# A minibinder at the helix and strand face of a SLAP domain-containing protein

The starting design is a 94-residue minibinder modelled against a SLAP domain-containing protein from Bacillales. Binding was never measured, and every structure and effect described here is a computed prediction.

Target sequence: MQHLQFETAWDKTLSAKDRHFIQEIFLETRISASKENILFTPLWQAVNHQGALLVTVLIHNFSTRALSFNDQTLLYLENGETVAEYSFTLPQLNITGKTSMPWTFIFPATRLNQQPLFENGELVIPE

Starting binder sequence: NKYGLTKEDLKELKEDVDDYLFANGIPFSPESQLTLEDLANILEAFKEAVKDKKKQALAQKAIDILRELIAEGNDEEVPADFPFHFLYVYIYHQ

Predicted complex (target, then binder):
């Protein structure tokens, strides 16, 4: 059975409304529709005061093995176009098997290929 | 003012809290509405994490005001991207 977990700092700071929203998205998406082991379900996006793009997703680890990010390239796409590309090494993030966890992937402003529209955004692992 | 917080203090606090959330990969939800308790909880987490005594004291002043408002039965909600404007209005329009 897929489980929803929150990293400790998230658990301390997440608003009641955002927690409820994430829980609802988890219930809607906790069953894999395909054979993919990893799925990023969009939650929200923002740009911070330094121009960095913050892409918040619910990470689904549908496998039985722990998931971590070590020099892992991710693409943020809007309408099929690559808005940002960056490689992530996140030693603090370890997602156990059959576990979903929200996370924010931060793309430096210098890695943006175009202005984000915040429409139909998705986070993908390139092939 | 009687709380010892200036507009500049609140701006600095907002920037520091945003940096704390960013550094820890915690969600920045600019469109979310925060309860006063949500905001107080965020400030408590920030205060616990920061080592600078001046920043701790600033956060504590804001927390004290929020807890007072909550105890008085205020159930206001504030936008996540502009949460401290409410405190500024409260402080200067007492």
């Amino acid at each position: 059975m897929q489980h929803l977990q929150f990293e400790t700092a998230w658990d301390k700071t997440l608003s009641a409304k955002d927690r409820h929203f994430i829980q609802e998205i988890f219930l809607e998406t906790r069953i894999s529709a395909s054979k993919e082991n990893i799925l990023f379900t969009p939650l929200w996006q923002a740009v911070n005061h330094q121009g960095a793009l913050l892409v918040t997703v619910l990470i689904h680890n549908f496998s039985t093995r722990a998931l971590s990010f070590n020099d892992q390239t991710l693409l943020y796409l809007e309408n099929g176009e690559t808005v940002a590309e960056y490689s992530f090494t996140l030693p603090q993030l370890n997602i156990t098997g059959k576990t979903s966890m929200p996370w924010t992937f931060i793309f430096p402003a210098t890695r943006l290929n175009q202005q984000p529209l915040f429409e139909n955004g998705e986070l993908v692992i390139p092939e | 003012n009687k709380y010892g917080l200036t507009k500049e203090d609140l701006k600095e606090l907002k920037e520091d809290v945003d940096d704390y959330l960013f550094a820890n990969g915690i969600p920045f939800s600019p469109e979310s509405q925060l309860t006063l308790e949500d905001l107080a909880n965020i400030l408590e987490a920030f205060k616990e994490a920061v080592k600078d005594k001046k920043k701790q004291a600033l956060a504590q002043k804001a927390i004290d005001i929020l807890r007072e408002l909550i105890a008085e039965g205020n159930d206001e909600e504030v936008p996540a991207d502009f949460p401290f404007h409410f405190l500024y209005v409260y402080i200067y329009h007492q």

From the binder's first helix, Leu21 rests on target Thr13 and Phe22 on target Ile106. In the following loop, Ile26 and Pro27 cover target Trp10, the Phe28 backbone hydrogen-bonds to target Trp44, and Ser29 and Ser32 hydrogen-bond to target Asp18. The second helix places Asp38 against target Ser15 and Ala16, and Ile42 against target Thr13. Salt bridges join binder Glu48 to target Lys12 and binder Glu77 to target Lys17.

All substitutions are in the binder. Each mutant is built on and compared with the reference, the best design up to that point.

## Contacts along target residues 12 to 17

The predicted interface of p.Glu77Pro is likely worse than that of the reference. Glu77, in the binder's second strand, pairs with target Lys17, and the mutant has no reliable placement on the target. Proline removes both the charge and a backbone NH, either of which could matter.

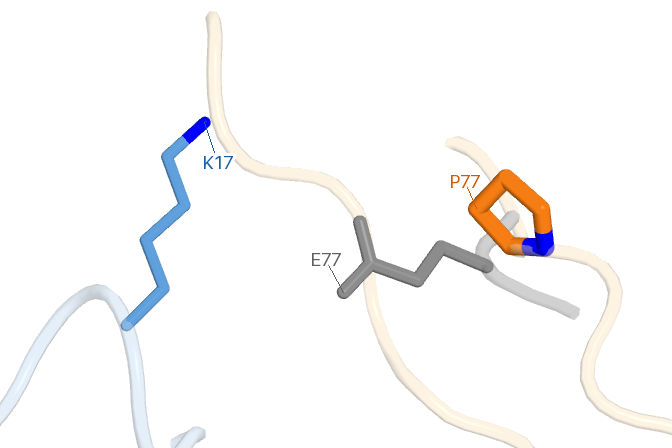
Binder p.Glu77Pro beside target Lys17, with the old side chain gray, the new one orange and target residues blue. The close-ups each come from a single predicted structure, whose polar contacts are dashed; the text follows the consensus of the predictions, so the two can differ.

p.Asn41Pro probably impairs binding. Asn41 only grazes target Lys12, yet the mutant cannot be positioned with confidence. Proline interrupts helical hydrogen bonding and may distort the second helix, which carries Asp38 and Ile42.

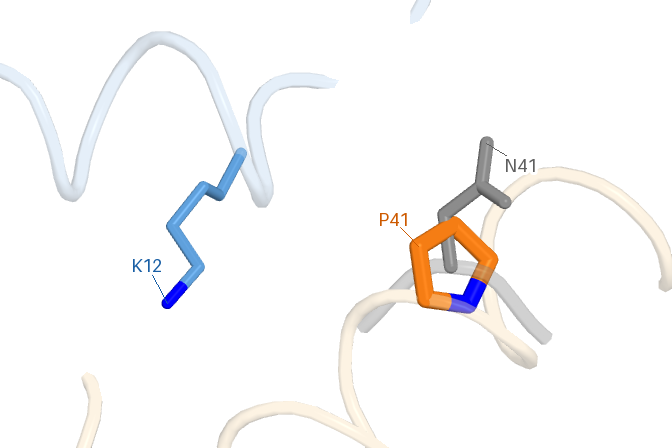
Binder p.Asn41Pro with target Lys12.

Put simply, p.Tyr20Ile + p.Leu34Phe is predicted to make the binder hold less tightly. Tyr20, in the first helix, brushes target Thr13, while Leu34, in the first strand, brushes target Ser15. The mutant's placement is uncertain, and such marginal contacts do not explain the decline or identify its source.

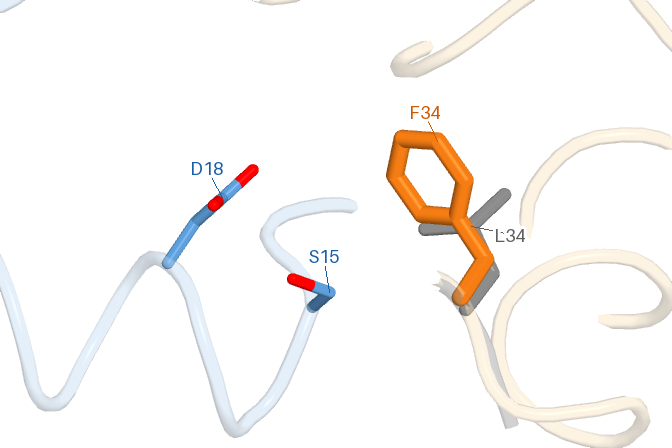
Binder p.Leu34Phe with target Ser15 and Asp18.

## The first helix and adjoining loop

For p.Phe22Asp + p.Phe28Pro, the computed effect on binding is roughly neutral. Position 22 trades nonpolar packing on target Ile106 for a hydrogen bond to target Asn48. Pro28 loses the backbone hydrogen bond to target Trp44 and only skims that residue and Asp18, while binder Pro27 leaves target Trp10. Gains and losses may cancel, and neither substitution is kept.

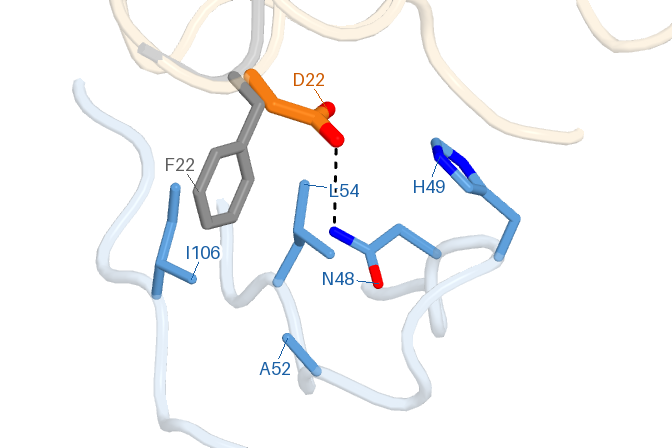
Binder p.Phe22Asp among target Asn48, Leu54 and Ile106.

Versus the reference, p.Phe28Pro + p.Ser32Thr is predicted to bind far better. Thr32 retains the hydrogen bond to target Asp18 and, with its extra methyl group, also packs against it. Pro28 again gives up the bond to target Trp44, and binder Pro27 again leaves target Trp10. Binder Phe22 shifts from target Ile106 to Leu54.

Proline and β-branched threonine both restrict the backbone, so the pair may hold the loop in a suitable shape. Neither is tested alone, and the gain belongs to them jointly. This mutant becomes the reference.

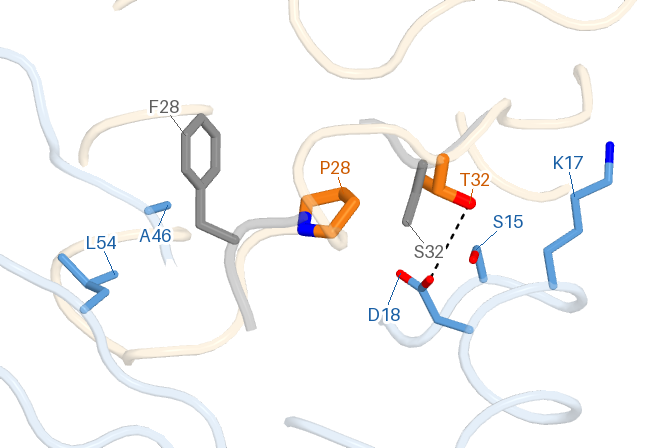
Binder p.Phe28Pro + p.Ser32Thr near target Ser15, Lys17, Asp18, Ala46 and Leu54.

## The Lys17 salt bridge and the second helix

The modelled interface of p.Glu77Asp is likely much worse than that of the reference. Aspartate still forms the salt bridge to target Lys17, and binder Asn24 gains a contact with target Ala9, so the contacts offer no clear explanation. A side chain shorter by one methylene may reach the lysine only with strain.

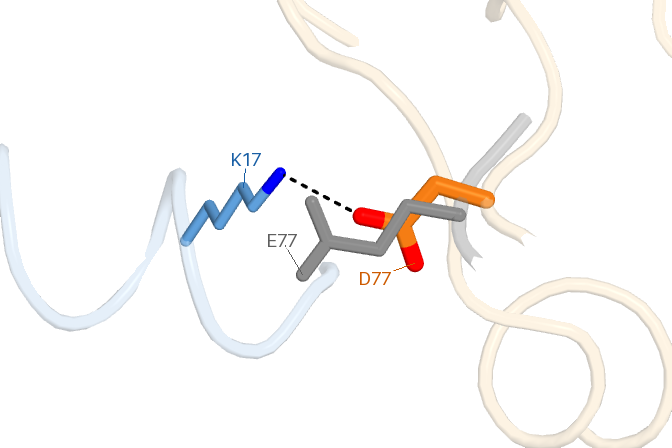
Binder p.Glu77Asp with target Lys17.

p.Asn41Asp probably impairs binding severely. An acid near target Lys12 might seem attractive, but the light contact of Asn41 gives way to a complex with no dependable arrangement. Unlike proline, aspartate leaves the backbone NH intact, so the two results together suggest that the neutral amide itself is useful.

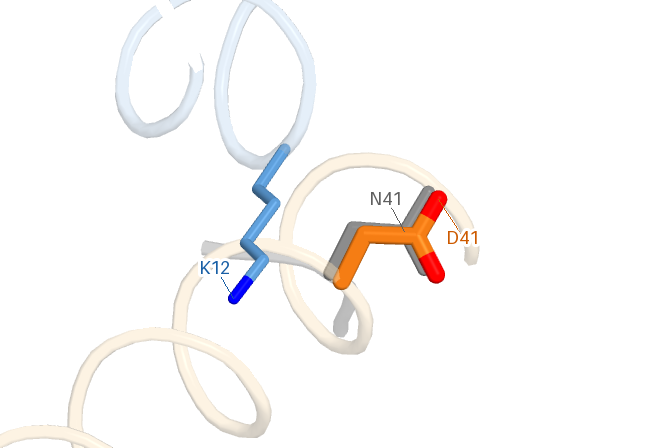
Binder p.Asn41Asp with target Lys12.

In plain terms, p.Pro30Ser + p.Ala45Phe is expected to loosen the binder's grip greatly. In the reference, Pro30 lies against target Trp44, and Ala45 in the second helix just reaches target Thr13. The mutant has no trustworthy docked position. Serine removes a ring suited to packing on tryptophan, while phenylalanine adds considerable bulk, and either could be responsible.

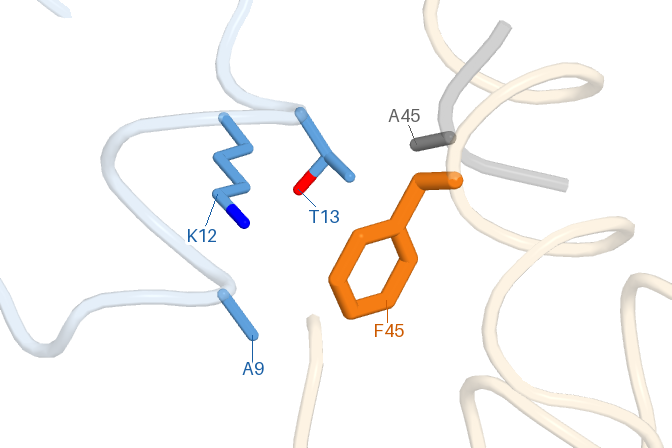
Binder p.Ala45Phe facing target Ala9, Lys12 and Thr13.

For p.Ala45Leu, the computed effect on binding is strongly unfavorable. This change alone leaves the binder without a reliable placement. The slight contact of Ala45 with target Thr13 apparently offers little room to grow. Crowding would also fit the phenylalanine result, leaving the contribution of Ser30 unknown.

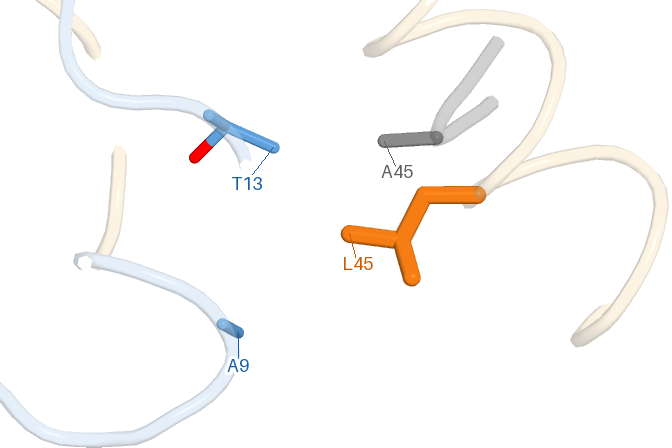
Binder p.Ala45Leu facing target Ala9 and Thr13.

## The patch around target Leu54

Compared with the reference, p.Phe22Ile is predicted to bind far worse. Phe22 packs against target Asn48 and Leu54, whereas isoleucine contacts Leu54 and Ile106. Binder Asn24 gains target Ala9, and Gly25 makes new backbone hydrogen bonds with target Trp10 and Thr104, but Ser29 loses a hydrogen bond to target Asp18. The branched side chain may reseat the loop at the expense of its polar contacts.

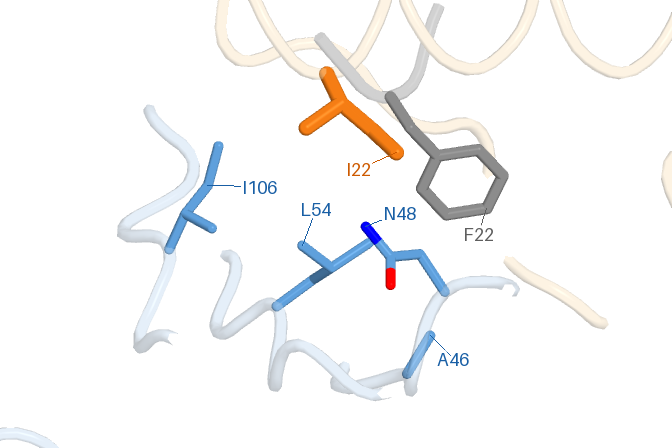
Binder p.Phe22Ile among target Ala46, Asn48, Leu54 and Ile106.

## Polar contacts with target Asp18, Lys12 and Lys17

The predicted interface of p.Thr32Asn + p.Glu48Arg is likely far poorer than that of the reference. No convincing complex emerges. Asparagine changes the shape of a residue that both packs on and hydrogen-bonds to target Asp18, while arginine puts a positive charge where Glu48 paired with target Lys12. Their effects cannot be separated.

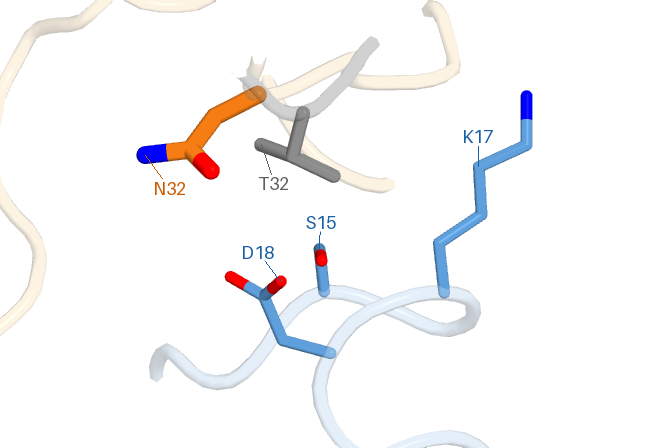
Binder p.Thr32Asn, laid onto the earlier design's pose, with target Ser15, Lys17 and Asp18.

p.Glu48Ala + p.Glu77Arg probably weakens binding sharply. The mutant lacks the acidic partners of both target Lys12 and Lys17, and its position on the target is unresolved. Arg77 may also repel the lysine that glutamate attracted.

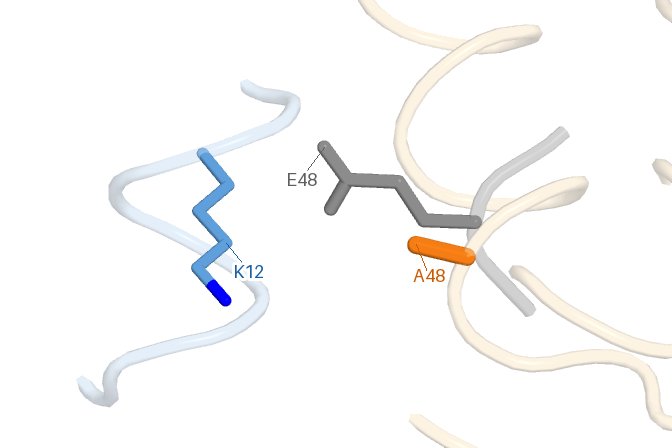
Binder p.Glu48Ala, from the double mutant, with target Lys12.

Simply stated, p.Glu48Ala alone is expected to leave the binder holding about as tightly as before. The salt bridge to target Lys12 disappears, and alanine makes no persistent contact with the target. That bridge therefore seems dispensable, which points to Arg77 as the main liability in the preceding mutant. The reference retains Glu48.

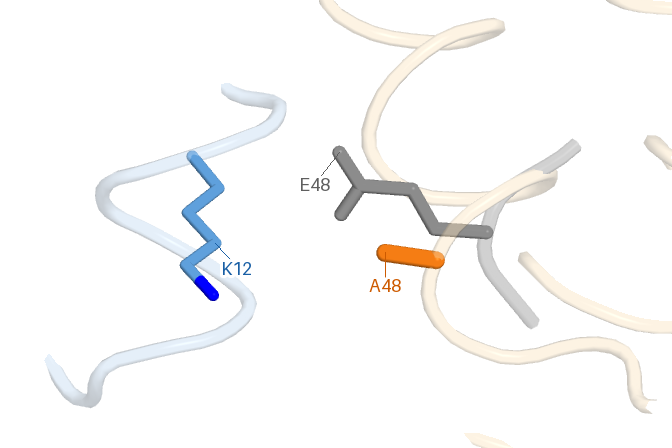
Binder p.Glu48Ala, as a single substitution, with target Lys12.

## The end of the first helix and the Thr104 strand

For p.Phe22Trp + p.Gly25Gln, the computed effect on binding is highly unfavorable. Trp22 keeps the packing on target Asn48 and Leu54. In the loop, Gln25 preserves the backbone hydrogen bond to target Thr104, adds one to target Trp103, and packs on Trp103 and Ile106. Binder Pro27 gains target Thr104, but Ile26 loses target Thr13. The added bulk, at either position, may draw the loop off the target helix.

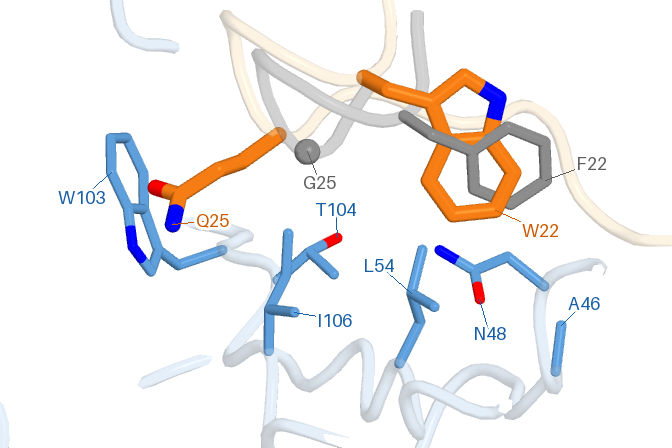
Binder p.Phe22Trp + p.Gly25Gln with target Asn48, Leu54, Trp103, Thr104 and Ile106.

Against the reference, p.Ala23Gly is predicted to bind better. Position 23, in the first helix, only grazes target Ile106 before and after. The difference appears at binder Pro27, which gains a backbone hydrogen bond to target Trp44 and packs on target Thr104. Glycine's flexibility may let the loop settle against the strands. This mutant becomes the reference.

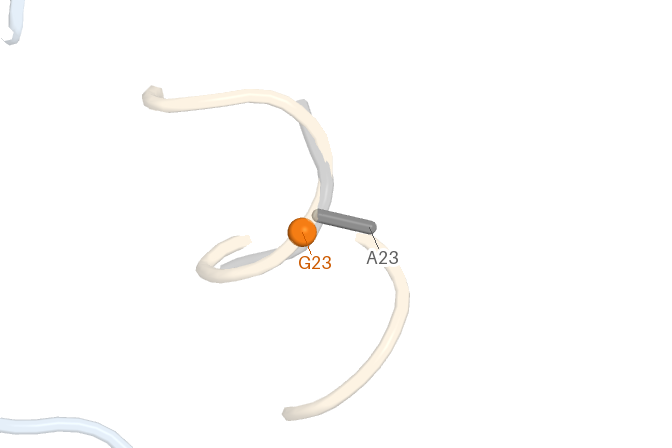
Binder p.Ala23Gly, with no target residue close enough to be drawn.

The modelled interface of p.Asp18Lys + p.Ile26Glu is likely much worse than that of the reference. Binder Asp18, in the first helix, has no lasting target contact, whereas Ile26 packs on target Ala9, Trp10 and Thr13. The mutant cannot be placed reliably. A carboxylate on that largely nonpolar patch is a plausible cause, although the charge reversal at position 18 may contribute.

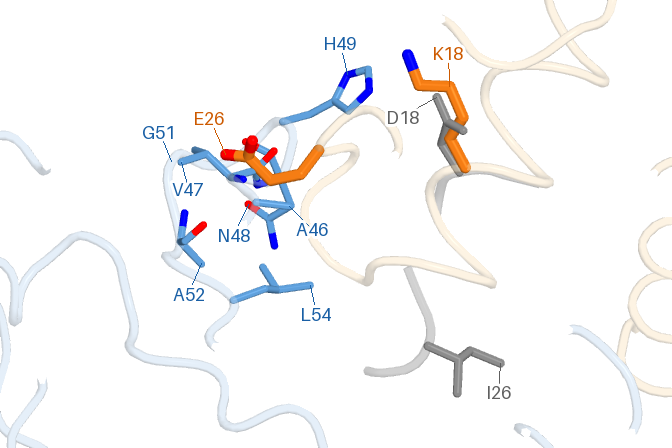
Binder p.Asp18Lys + p.Ile26Glu, laid onto the earlier design's pose, with target Ala46, Val47, Asn48, His49 and Leu54.

p.Gly25Leu probably impairs binding greatly. Leucine keeps the backbone hydrogen bond to target Thr104, adds one to target Trp10, and packs on target Trp103, Thr104 and Ile106. However, binder Ile26 loses target Thr13, as it does in the Gln25 mutant, and Ser29 loses a hydrogen bond to target Asp18. A large side chain here seems to gain local contacts by displacing the rest of the loop.

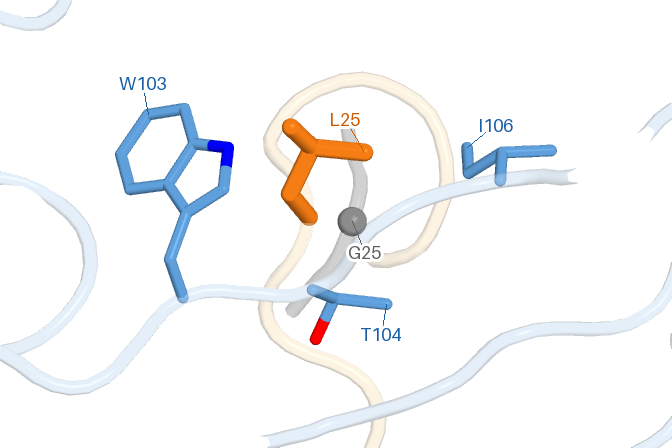
Binder p.Gly25Leu with target Trp103, Thr104 and Ile106.

## The interface as a whole

The best design carries p.Ala23Gly + p.Phe28Pro + p.Ser32Thr. Its interface is modelled with confidence, and it is predicted to bind far better than the starting design.

Final binder sequence: NKYGLTKEDLKELKEDVDDYLFGNGIPPSPETQLTLEDLANILEAFKEAVKDKKKQALAQKAIDILRELIAEGNDEEVPADFPFHFLYVYIYHQ

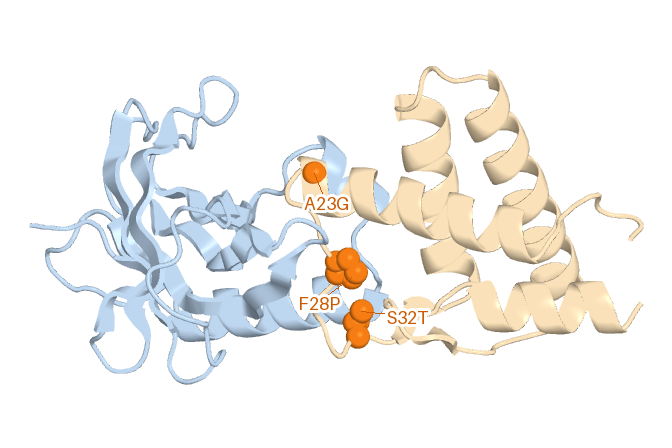
The final complex, with the target pale blue, the binder pale orange and side chains that differ from the start as orange spheres.

The predictions favor a binder whose loop meets the target's helices and strands together. Nonpolar Leu21, Ile26 and Ile42 cover target Thr13, with Ile26 extending to Ala9 and Trp10, while Phe22 rests on target Asn48 and Leu54. Backbone hydrogen bonds run from binder Gly25 to target Thr104 and from Pro27 to target Trp44, on which Pro30 also packs. The hydroxyl-bearing Ser29 and Thr32 engage target Asp18, and Thr32 and Asp38 meet target Ser15.

The models prefer glycine at binder positions 23 and 25, Pro28 together with Thr32, asparagine at 41, a small residue at 45, and a full-length glutamate at 77 for target Lys17. Glu48 can give way to alanine at little predicted cost. They disfavor bulk at 25 or 45, isoleucine at 22, proline or aspartate at 41, and proline, aspartate or probably arginine at 77. A charge at 26 is suspect, though untested alone. Extra contacts with the target's strands are not favored when they cost the loop its hold on target Thr13 or Asp18.